# Changing an antibody Fv against a Spirosoma HEPN domain protein

The starting design was an antibody Fv that sat against its target without any steady contacts to anchor it. The target was a HEPN domain-containing protein from Spirosoma, possibly a single domain of it. All structures and outcomes here were computed, and none was tested by experiment.

Target sequence: MSRTKDDLISYRVERAYGTLQTAKKLAESGDWNGVANRLYYACFYAVLALLAKNDMDTYTHKGVKSMLNQHFIKSGLVDVVWGKIYQKLFDNRNEADYEDFIDFDEEKIGAFVEDAENFIKLITSLAKQ

Starting design: VH: QVQLTESGPGLVAPSQSLSITCTVSGFSASDHLFHWVRQPPGKGLEWLVVIYPGGSKLYNSALKSRLSISKDNSKSQVFLKMNSLQTDDTAMYYCARNTPITYWGQGTTLTVSS VL: DIELTQSPATLSVTPGDSVSLSCRASQSVSKFLHWYQQKSHESPRLLIKYARYSESGIPSRFSGSGSGTDFTLSINSVETEDFGMYFCQQNIEIPLTFGGGTKLEIK

Co-folded model of the target and the binder:
Amino acid sequence: MSRTKDDLISYRVERAYGTLQTAKKLAESGDWNGVANRLYYACFYAVLALLAKNDMDTYTHKGVKSMLNQHFIKSGLVDVVWGKIYQKLFDNRNEADYEDFIDFDEEKIGAFVEDAENFIKLITSLAKQ
Amino acid sequence: QVQLTESGPGLVAPSQSLSITCTVSGFSASDHLFHWVRQPPGKGLEWLVVIYPGGSKLYNSALKSRLSISKDNSKSQVFLKMNSLQTDDTAMYYCARNTPITYWGQGTTLTVSS
Amino acid sequence: DIELTQSPATLSVTPGDSVSLSCRASQSVSKFLHWYQQKSHESPRLLIKYARYSESGIPSRFSGSGSGTDFTLSINSVETEDFGMYFCQQNIEIPLTFGGGTKLEIK
């Protein structure tokens, strides 16, 4: 394994956790649309680390979701619950960024903070193997 | 419909070798990982081995010297082989799929007795 | 190897009672702890995955909690179909290990 590949994996894992910390800070300040955005990107960076580990390359949001589903969830290596969580985060980010008059709140988004953290722990553990 | 079905010899003498076959249907065996898990009568579950879609394998280290796993994708079959059988290898043997395991076969009983 | 210690070994209850089953790991397994039900003469059935997520088709009376070393499976208002064995299982590291089980039986 190239040291450049390992550096890329480590960088993406660090971005995932750093982005998660930003989401937690936004939750403390009550910016729930911001939380929805940051939770998705935190998980997105975790999946990018896993893809790098497996020599897979894509740069679209739909492409990353497709590769997670086709290569990890379909095989049973990653449980379907994580695919469902990723899809919900994907959808919430789209609504937060692009839907007029959508205001998220703690009831809608708060439970996803723990879900995203658990997702990141699982996916980054697979990326470091 | 996802289905896993184990078959084996039932009764085997000590010191002999075992081969158990898991036949799968409703999905492509080449695309999935598989486990073998055993359960001695009236006791808990013991994980034995996993084979990944790419062919890599991880064994329970306590049993590694006696176990092998293989897969024949064209026949939709997964095989467990076990050497140097002892009476405490008597158990129900399960073929299983996914992590965490979400699909279990019905199991096949192995009795090791003289 | 990570040992999982389940307690109690046996719970005798009346249908309608609520119960909690304990699983303790010898070292942290984070959230990588799963719960299975096994009825007499049946294969195990996944109930709860990653400490708290319900498997599809599992009744809402089953729930899980915990992280690290201490985990709980809760059954609210036990039904007659719930009697059997319950196992916890970790997959943070190999070998994958199961607890010794808790038998849930009618009082």

Residues are numbered sequentially along each chain, not by an antibody scheme. Each step was compared with the parent, meaning the best design up to that point.

## 1. Heavy-chain Leu33Tyr

Heavy-chain Leu33, in CDR-H1, had no lasting contact with the target. With tyrosine there, predicted binding was essentially unchanged, and the parent was kept.

The pose shifted, and Tyr33 lay against target Ser75 and Leu77, forming a backbone-to-backbone hydrogen bond with Ser75. These added contacts did not translate into an advantage.

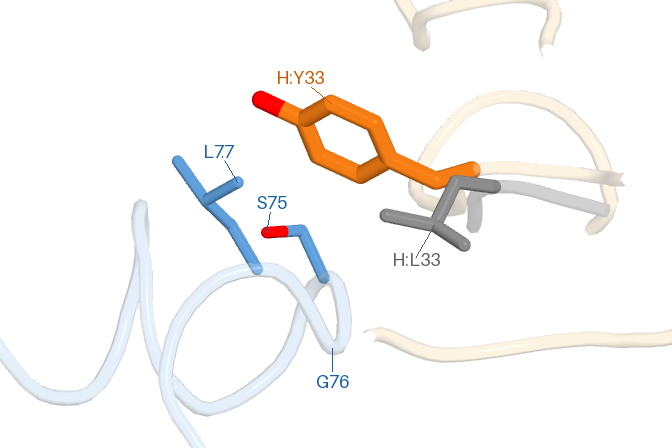
Heavy-chain Leu33Tyr, with the old side chain in gray, the new one in orange, and target Ser75, Gly76 and Leu77 in blue. Throughout, dashed lines are the polar contacts of just the one model drawn; some don't hold up in repeat predictions, and the text doesn't count them.

## 2. Light-chain Lys49His and Tyr50Phe

Light-chain Lys49, a framework residue, had no steady partner, while its CDR-L2 neighbor Tyr50 only grazed target Asp79. The double change was strongly disfavored by the calculation and was dropped.

The variant could not be placed reliably on the target. Losing a positive charge or a hydroxyl near the acidic Asp79 may have mattered, but the two effects were not separated.

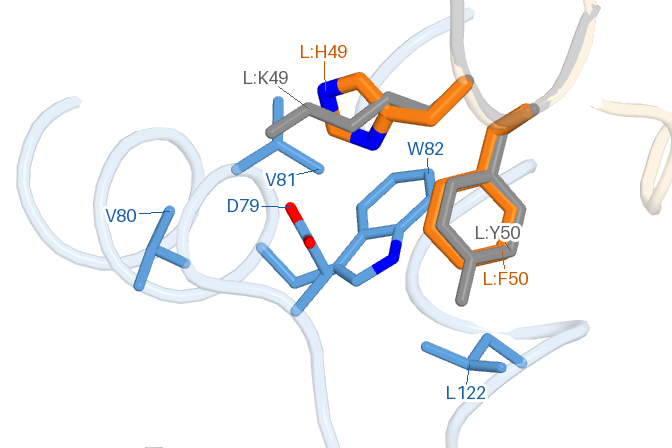
Light-chain Lys49His and Tyr50Phe laid onto the parent's pose, near target Asp79, Val81, Trp82 and Leu122.

## 3. Heavy-chain Gly54Asn

Heavy-chain Gly54, in CDR-H2, made no consistent contact. The asparagine variant was predicted to bind more tightly and became the parent.

Asn54 found no steady partner either, but the pose moved. Heavy-chain Asp31 now met target Lys74, heavy-chain Leu33 met target Gly76, and heavy-chain Tyr52 met target Leu77. The benefit was probably indirect, perhaps because replacing a flexible glycine altered the loop's preferred shape.

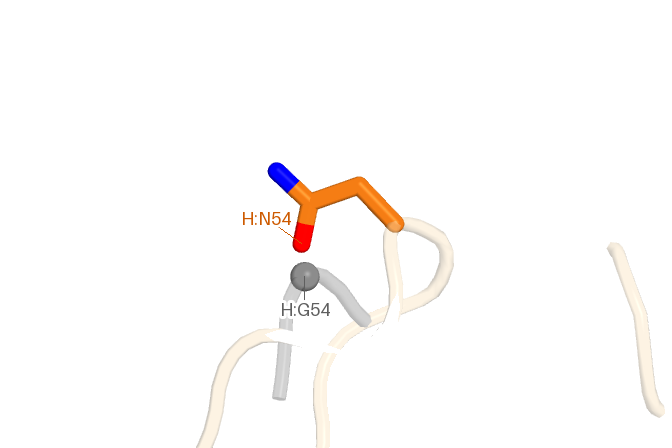
Heavy-chain Gly54Asn, with no target residue near enough to be drawn.

## 4. Heavy-chain Leu33Phe, light-chain Phe32Met and Tyr50Met

Heavy-chain Leu33 had a backbone hydrogen bond to target Ser75 and rested on Gly76 and Leu77. Light-chain Phe32, in CDR-L1, touched target Leu122, and light-chain Tyr50 touched target Trp82 and Leu122. The triple change came out far behind in the prediction and was discarded.

No trustworthy pose emerged. Replacing two rigid rings with flexible methionines plausibly loosened the packing against the target's helices, although the bulkier heavy-chain Phe33 could also have contributed.

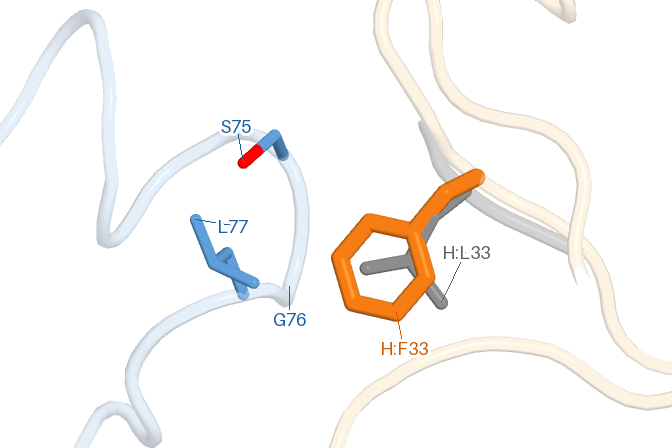
Heavy-chain Leu33Phe laid onto the parent's pose, beside target Ser75, Gly76 and Leu77.

## 5. Heavy-chain Asp31Ser and Leu33Ile

In CDR-H1, Asp31 formed a salt bridge with target Lys74, and Leu33 held the target loop from Ser75 to Leu77. Changing them to serine and isoleucine left predicted binding about the same, so the parent stayed.

Ile33 reproduced the leucine's contacts, whereas Ser31 merely brushed target Ser75. The salt bridge therefore seemed dispensable, unless a gain from isoleucine masked its loss.

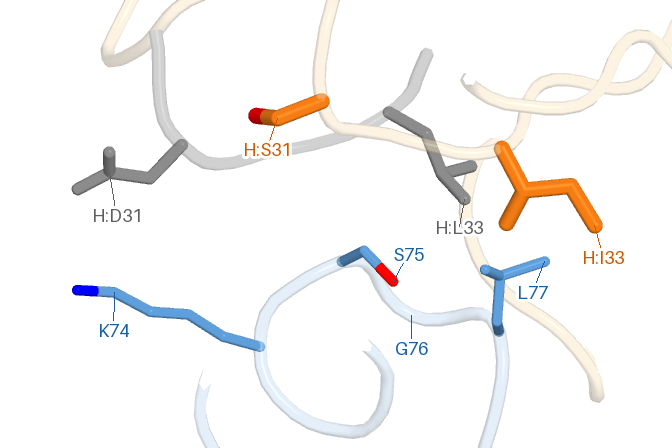
Heavy-chain Asp31Ser and Leu33Ile beside target Lys74, Ser75, Gly76 and Leu77.

## 6. Heavy-chain Asn98Gly and Thr99Ser

Both CDR-H3 residues engaged target Gly76, Asn98 by packing and Thr99 through a hydrogen bond between backbones. Predicted binding was sharply reduced, and the pair was not carried forward.

The variant had no dependable placement. Glycine removes a side chain and frees the backbone, which might have unsettled the loop, but this step alone could not tell the two changes apart.

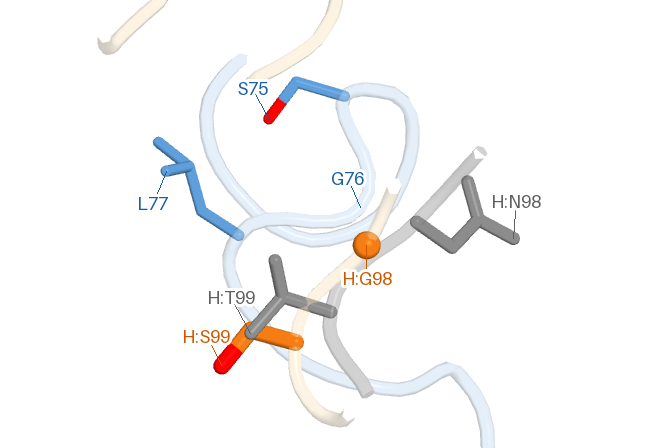
Heavy-chain Asn98Gly and Thr99Ser laid onto the parent's pose, with target Ser75, Gly76 and Leu77.

## 7. Heavy-chain Leu33Val

Heavy-chain Leu33, still bonded to the backbone of target Ser75 and packed against Gly76 and Leu77, was shortened to valine. The calculation favored this change, and it entered the parent.

Val33 kept all those contacts. Elsewhere, light-chain Ser30 gained a hydrogen bond to target Asn118, light-chain Tyr50 replaced Lys49 against target Val81, and heavy-chain Asp31 lost its salt bridge to target Lys74. A compact side chain may have let the Fv settle differently. Beta-branching alone seemed an unlikely explanation, since the isoleucine variant had shown no gain.

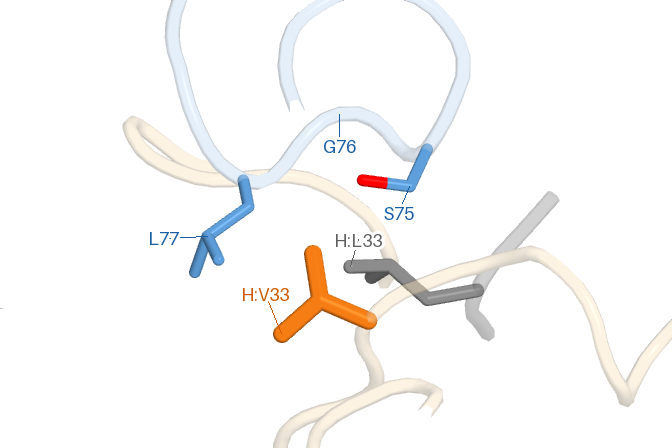
Heavy-chain Leu33Val next to target Ser75, Gly76 and Leu77.

## 8. Heavy-chain Tyr52Leu

Heavy-chain Tyr52, in CDR-H2, lay against target Leu77 and Gln129 and hydrogen-bonded to the latter. The leucine variant was predicted to bind much more weakly and was set aside.

Leu52 scarcely reached target Leu77 and no longer met Gln129. A shorter side chain without a polar tip apparently suited this partly polar spot poorly.

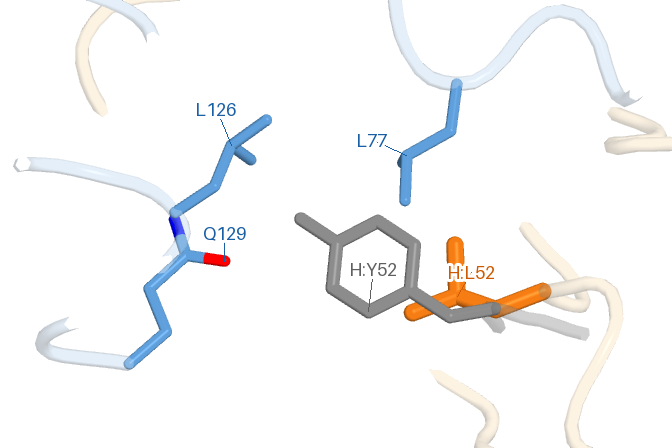
Heavy-chain Tyr52Leu with target Leu77, Leu126 and Gln129.

## 9. Heavy-chain His32Tyr and Tyr52Glu

Heavy-chain His32, in CDR-H1, touched target Ser75 and hydrogen-bonded to the backbone of Lys74. Heavy-chain Tyr52 still engaged target Leu77 and Gln129. This pair came out ahead in the prediction, and both changes were kept.

Tyr32 packed against target Ser75 and Glu52 against target Leu77. Both old hydrogen bonds disappeared, as did the one from light-chain Ser30 to target Asn118, so the contacts did not explain the gain. Neither change could be credited alone, but position 52 evidently did not require a ring in this setting.

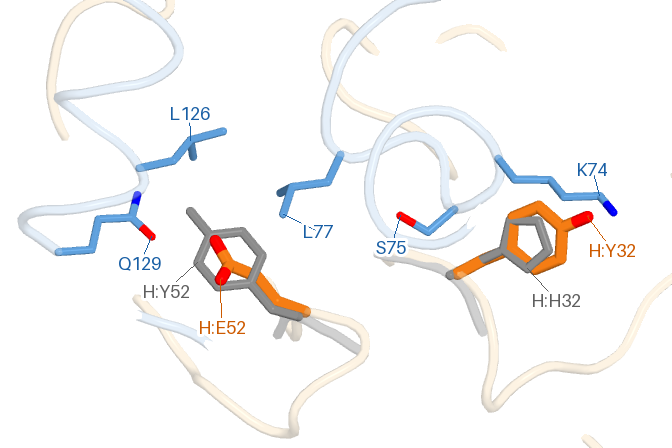
Heavy-chain His32Tyr and Tyr52Glu near target Lys74, Ser75, Leu77 and Gln129.

## 10. Heavy-chain Tyr32Thr and light-chain Tyr50Trp

Heavy-chain Tyr32 rested on target Ser75, and light-chain Tyr50 on target Val81 and Trp82. The variant came out roughly level with the parent and was not adopted.

Trp50 covered target Asp79, Val81, Trp82 and Leu122 and hydrogen-bonded to Asp79, while Thr32 only skimmed target Ser75. A gain on the light chain may have offset a loss on the heavy chain, or neither mattered much.

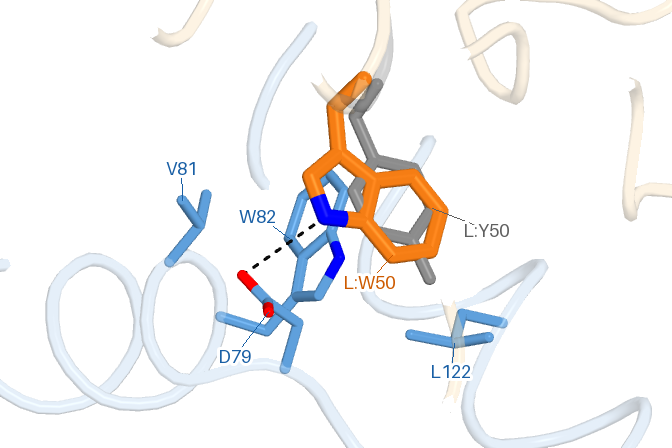
Light-chain Tyr50Trp among target Asp79, Val81, Trp82 and Leu122.

## 11. Heavy-chain Ser56Ile and Thr99Ser, light-chain Lys31Ser

Heavy-chain Ser56, in CDR-H2, had no regular partner, and heavy-chain Thr99 bonded to the backbone of target Gly76. Light-chain Lys31, in CDR-L1, formed a salt bridge with target Glu114 and touched Asn118. Predicted binding improved, and all three changes passed into the parent.

Ser99 preserved the backbone bond. Ile56 lightly touched target Lys53 and Gln129, and Ser31 was left at the fringe of target Glu114 and Asn118. Light-chain Arg52 gained a salt bridge to Glu114, possibly compensating for the lysine. No single change could claim the gain, but tolerance of Ser99 pointed to Asn98Gly as the likelier problem in step 6.

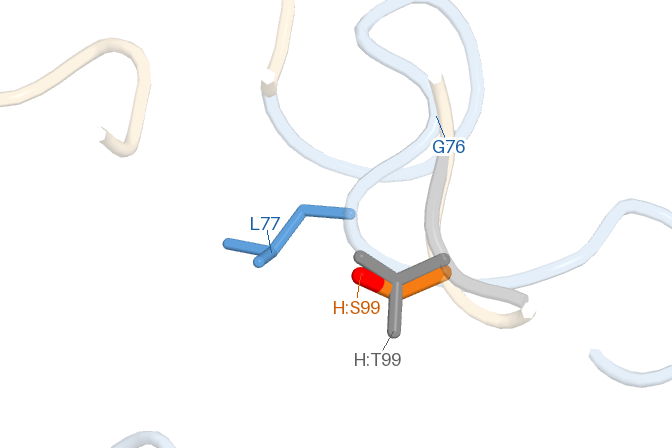
Heavy-chain Thr99Ser beside target Gly76 and Leu77.

## 12. Heavy-chain Leu58Gly and light-chain Phe32His

Heavy-chain Leu58, in CDR-H2, made only glancing contact with target Gln129, while light-chain Phe32 packed against target Lys121 and Leu122. The calculation strongly disfavored the pair, and the parent was retained.

His32 kept only Leu122, and Gly58 had no steady contact. Some packing appeared elsewhere, but hydrogen bonds were lost from heavy-chain Glu52 to target Gln129, heavy-chain Asn54 to target Asn54, and light-chain Ser30 to target Lys121. The more polar histidine may have fitted this patch poorly, or glycine may have loosened CDR-H2.

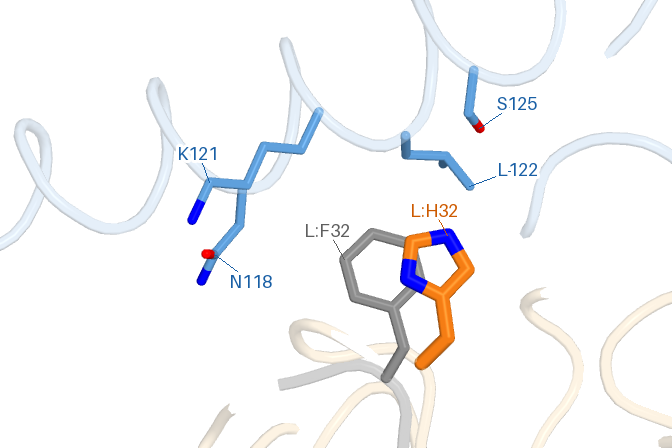
Light-chain Phe32His with target Asn118, Lys121, Leu122 and Ser125.

## 13. Heavy-chain Asn54Ser

In the parent, heavy-chain Asn54 hydrogen-bonded to the target's own Asn54. Serine made no clear difference to predicted binding, so asparagine remained.

Ser54 had no persistent contact, suggesting that the bond contributed little. This agreed with step 3, where replacing glycine had helped without any direct contact.

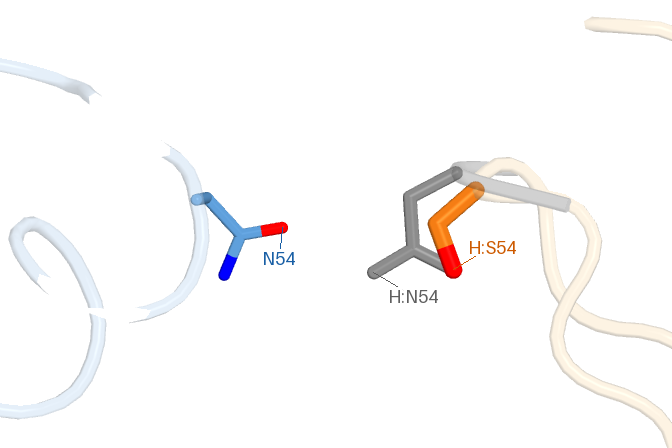
Heavy-chain Asn54Ser near target Asn54.

## 14. Heavy-chain Tyr32Phe

Heavy-chain Tyr32, lying against target Ser75, lost its hydroxyl. The calculation neither favored nor disfavored the change, and tyrosine was kept.

Phe32 also packed against Ser75, so the ring probably supplied that contact with little help from the hydroxyl.

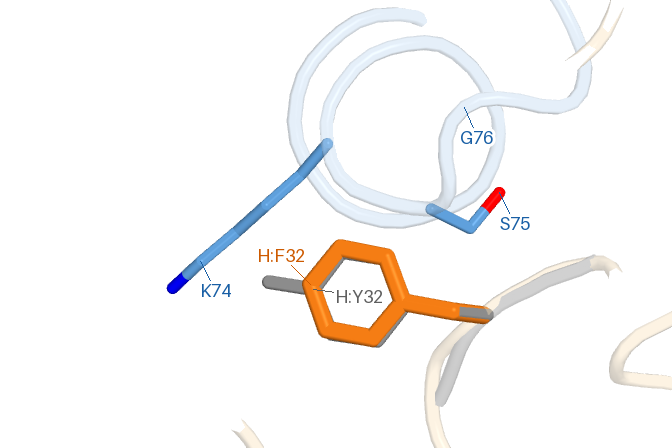
Heavy-chain Tyr32Phe beside target Lys74, Ser75 and Gly76.

## 15. Heavy-chain Asn98Gln and light-chain Lys49Asp

Heavy-chain Asn98 sat against target Gly76, and light-chain Lys49 now formed a salt bridge with target Asp79. The variant fell far behind in the prediction and was rejected.

Its pose was too uncertain to read contacts from. Aspartate would face Asp79 with a like charge, making repulsion a plausible cause, although the longer glutamine might also have crowded the target loop.

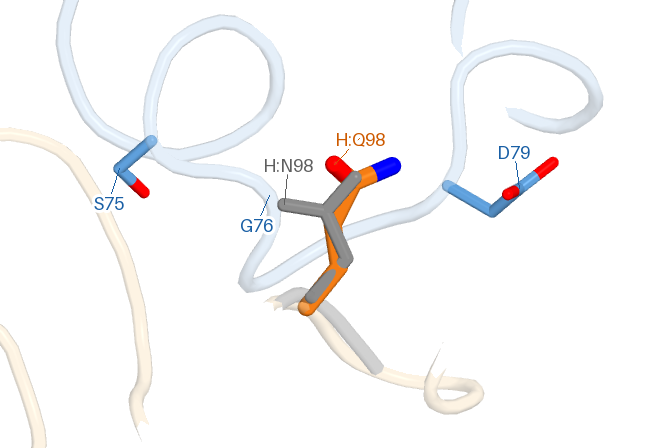
Heavy-chain Asn98Gln laid onto the parent's pose, with target Ser75, Gly76 and Asp79.

## The resulting design

The best design came from step 11. It carried heavy-chain His32Tyr, Leu33Val, Tyr52Glu, Gly54Asn, Ser56Ile and Thr99Ser, plus light-chain Lys31Ser. It came out far ahead of the start in the prediction, with a confidently modelled interface.

Final design: VH: QVQLTESGPGLVAPSQSLSITCTVSGFSASDYVFHWVRQPPGKGLEWLVVIEPNGIKLYNSALKSRLSISKDNSKSQVFLKMNSLQTDDTAMYYCARNSPITYWGQGTTLTVSS VL: DIELTQSPATLSVTPGDSVSLSCRASQSVSSFLHWYQQKSHESPRLLIKYARYSESGIPSRFSGSGSGTDFTLSINSVETEDFGMYFCQQNIEIPLTFGGGTKLEIK

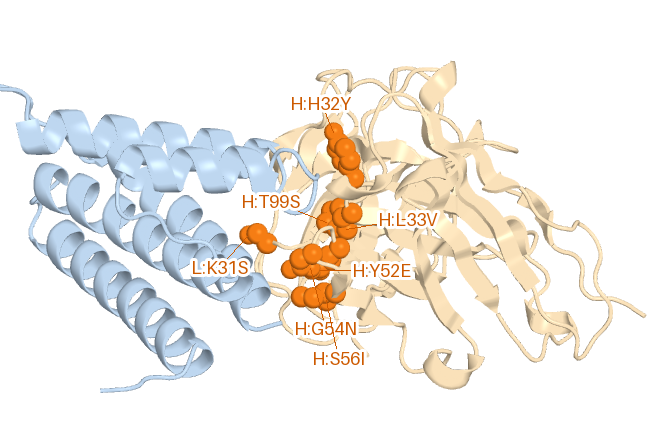
The whole final complex, with the target in pale blue, the binder in pale orange, and side chains that differ from the start as orange spheres.

## What this target wants from a binder

The predictions favored a heavy chain that gripped the target's Ser75 to Leu77 loop through backbone hydrogen bonds from positions 33 and 99. Compact valine did best at 33, and serine or threonine served at 99. Around them, the favored pattern was an aromatic ring at 32, a small polar residue in place of glycine at 54, and a polar-tipped side chain at 52 able to reach target Leu77 and Gln129.

On the light chain, the favored designs kept aromatic residues at 32, against target Lys121 and Leu122, and at 50 and 53, around target Val81. Positive charges met the target's acids, with light-chain Lys49 facing Asp79 and light-chain Arg52 facing Glu114 and Asp115.

The clearest thing to avoid was leucine at heavy-chain 52. Replacing heavy-chain Asn98, light-chain Lys49 or light-chain Phe32 also accompanied large predicted losses, though always alongside other changes. Extra contacts alone were a poor guide to which design the predictions would favor.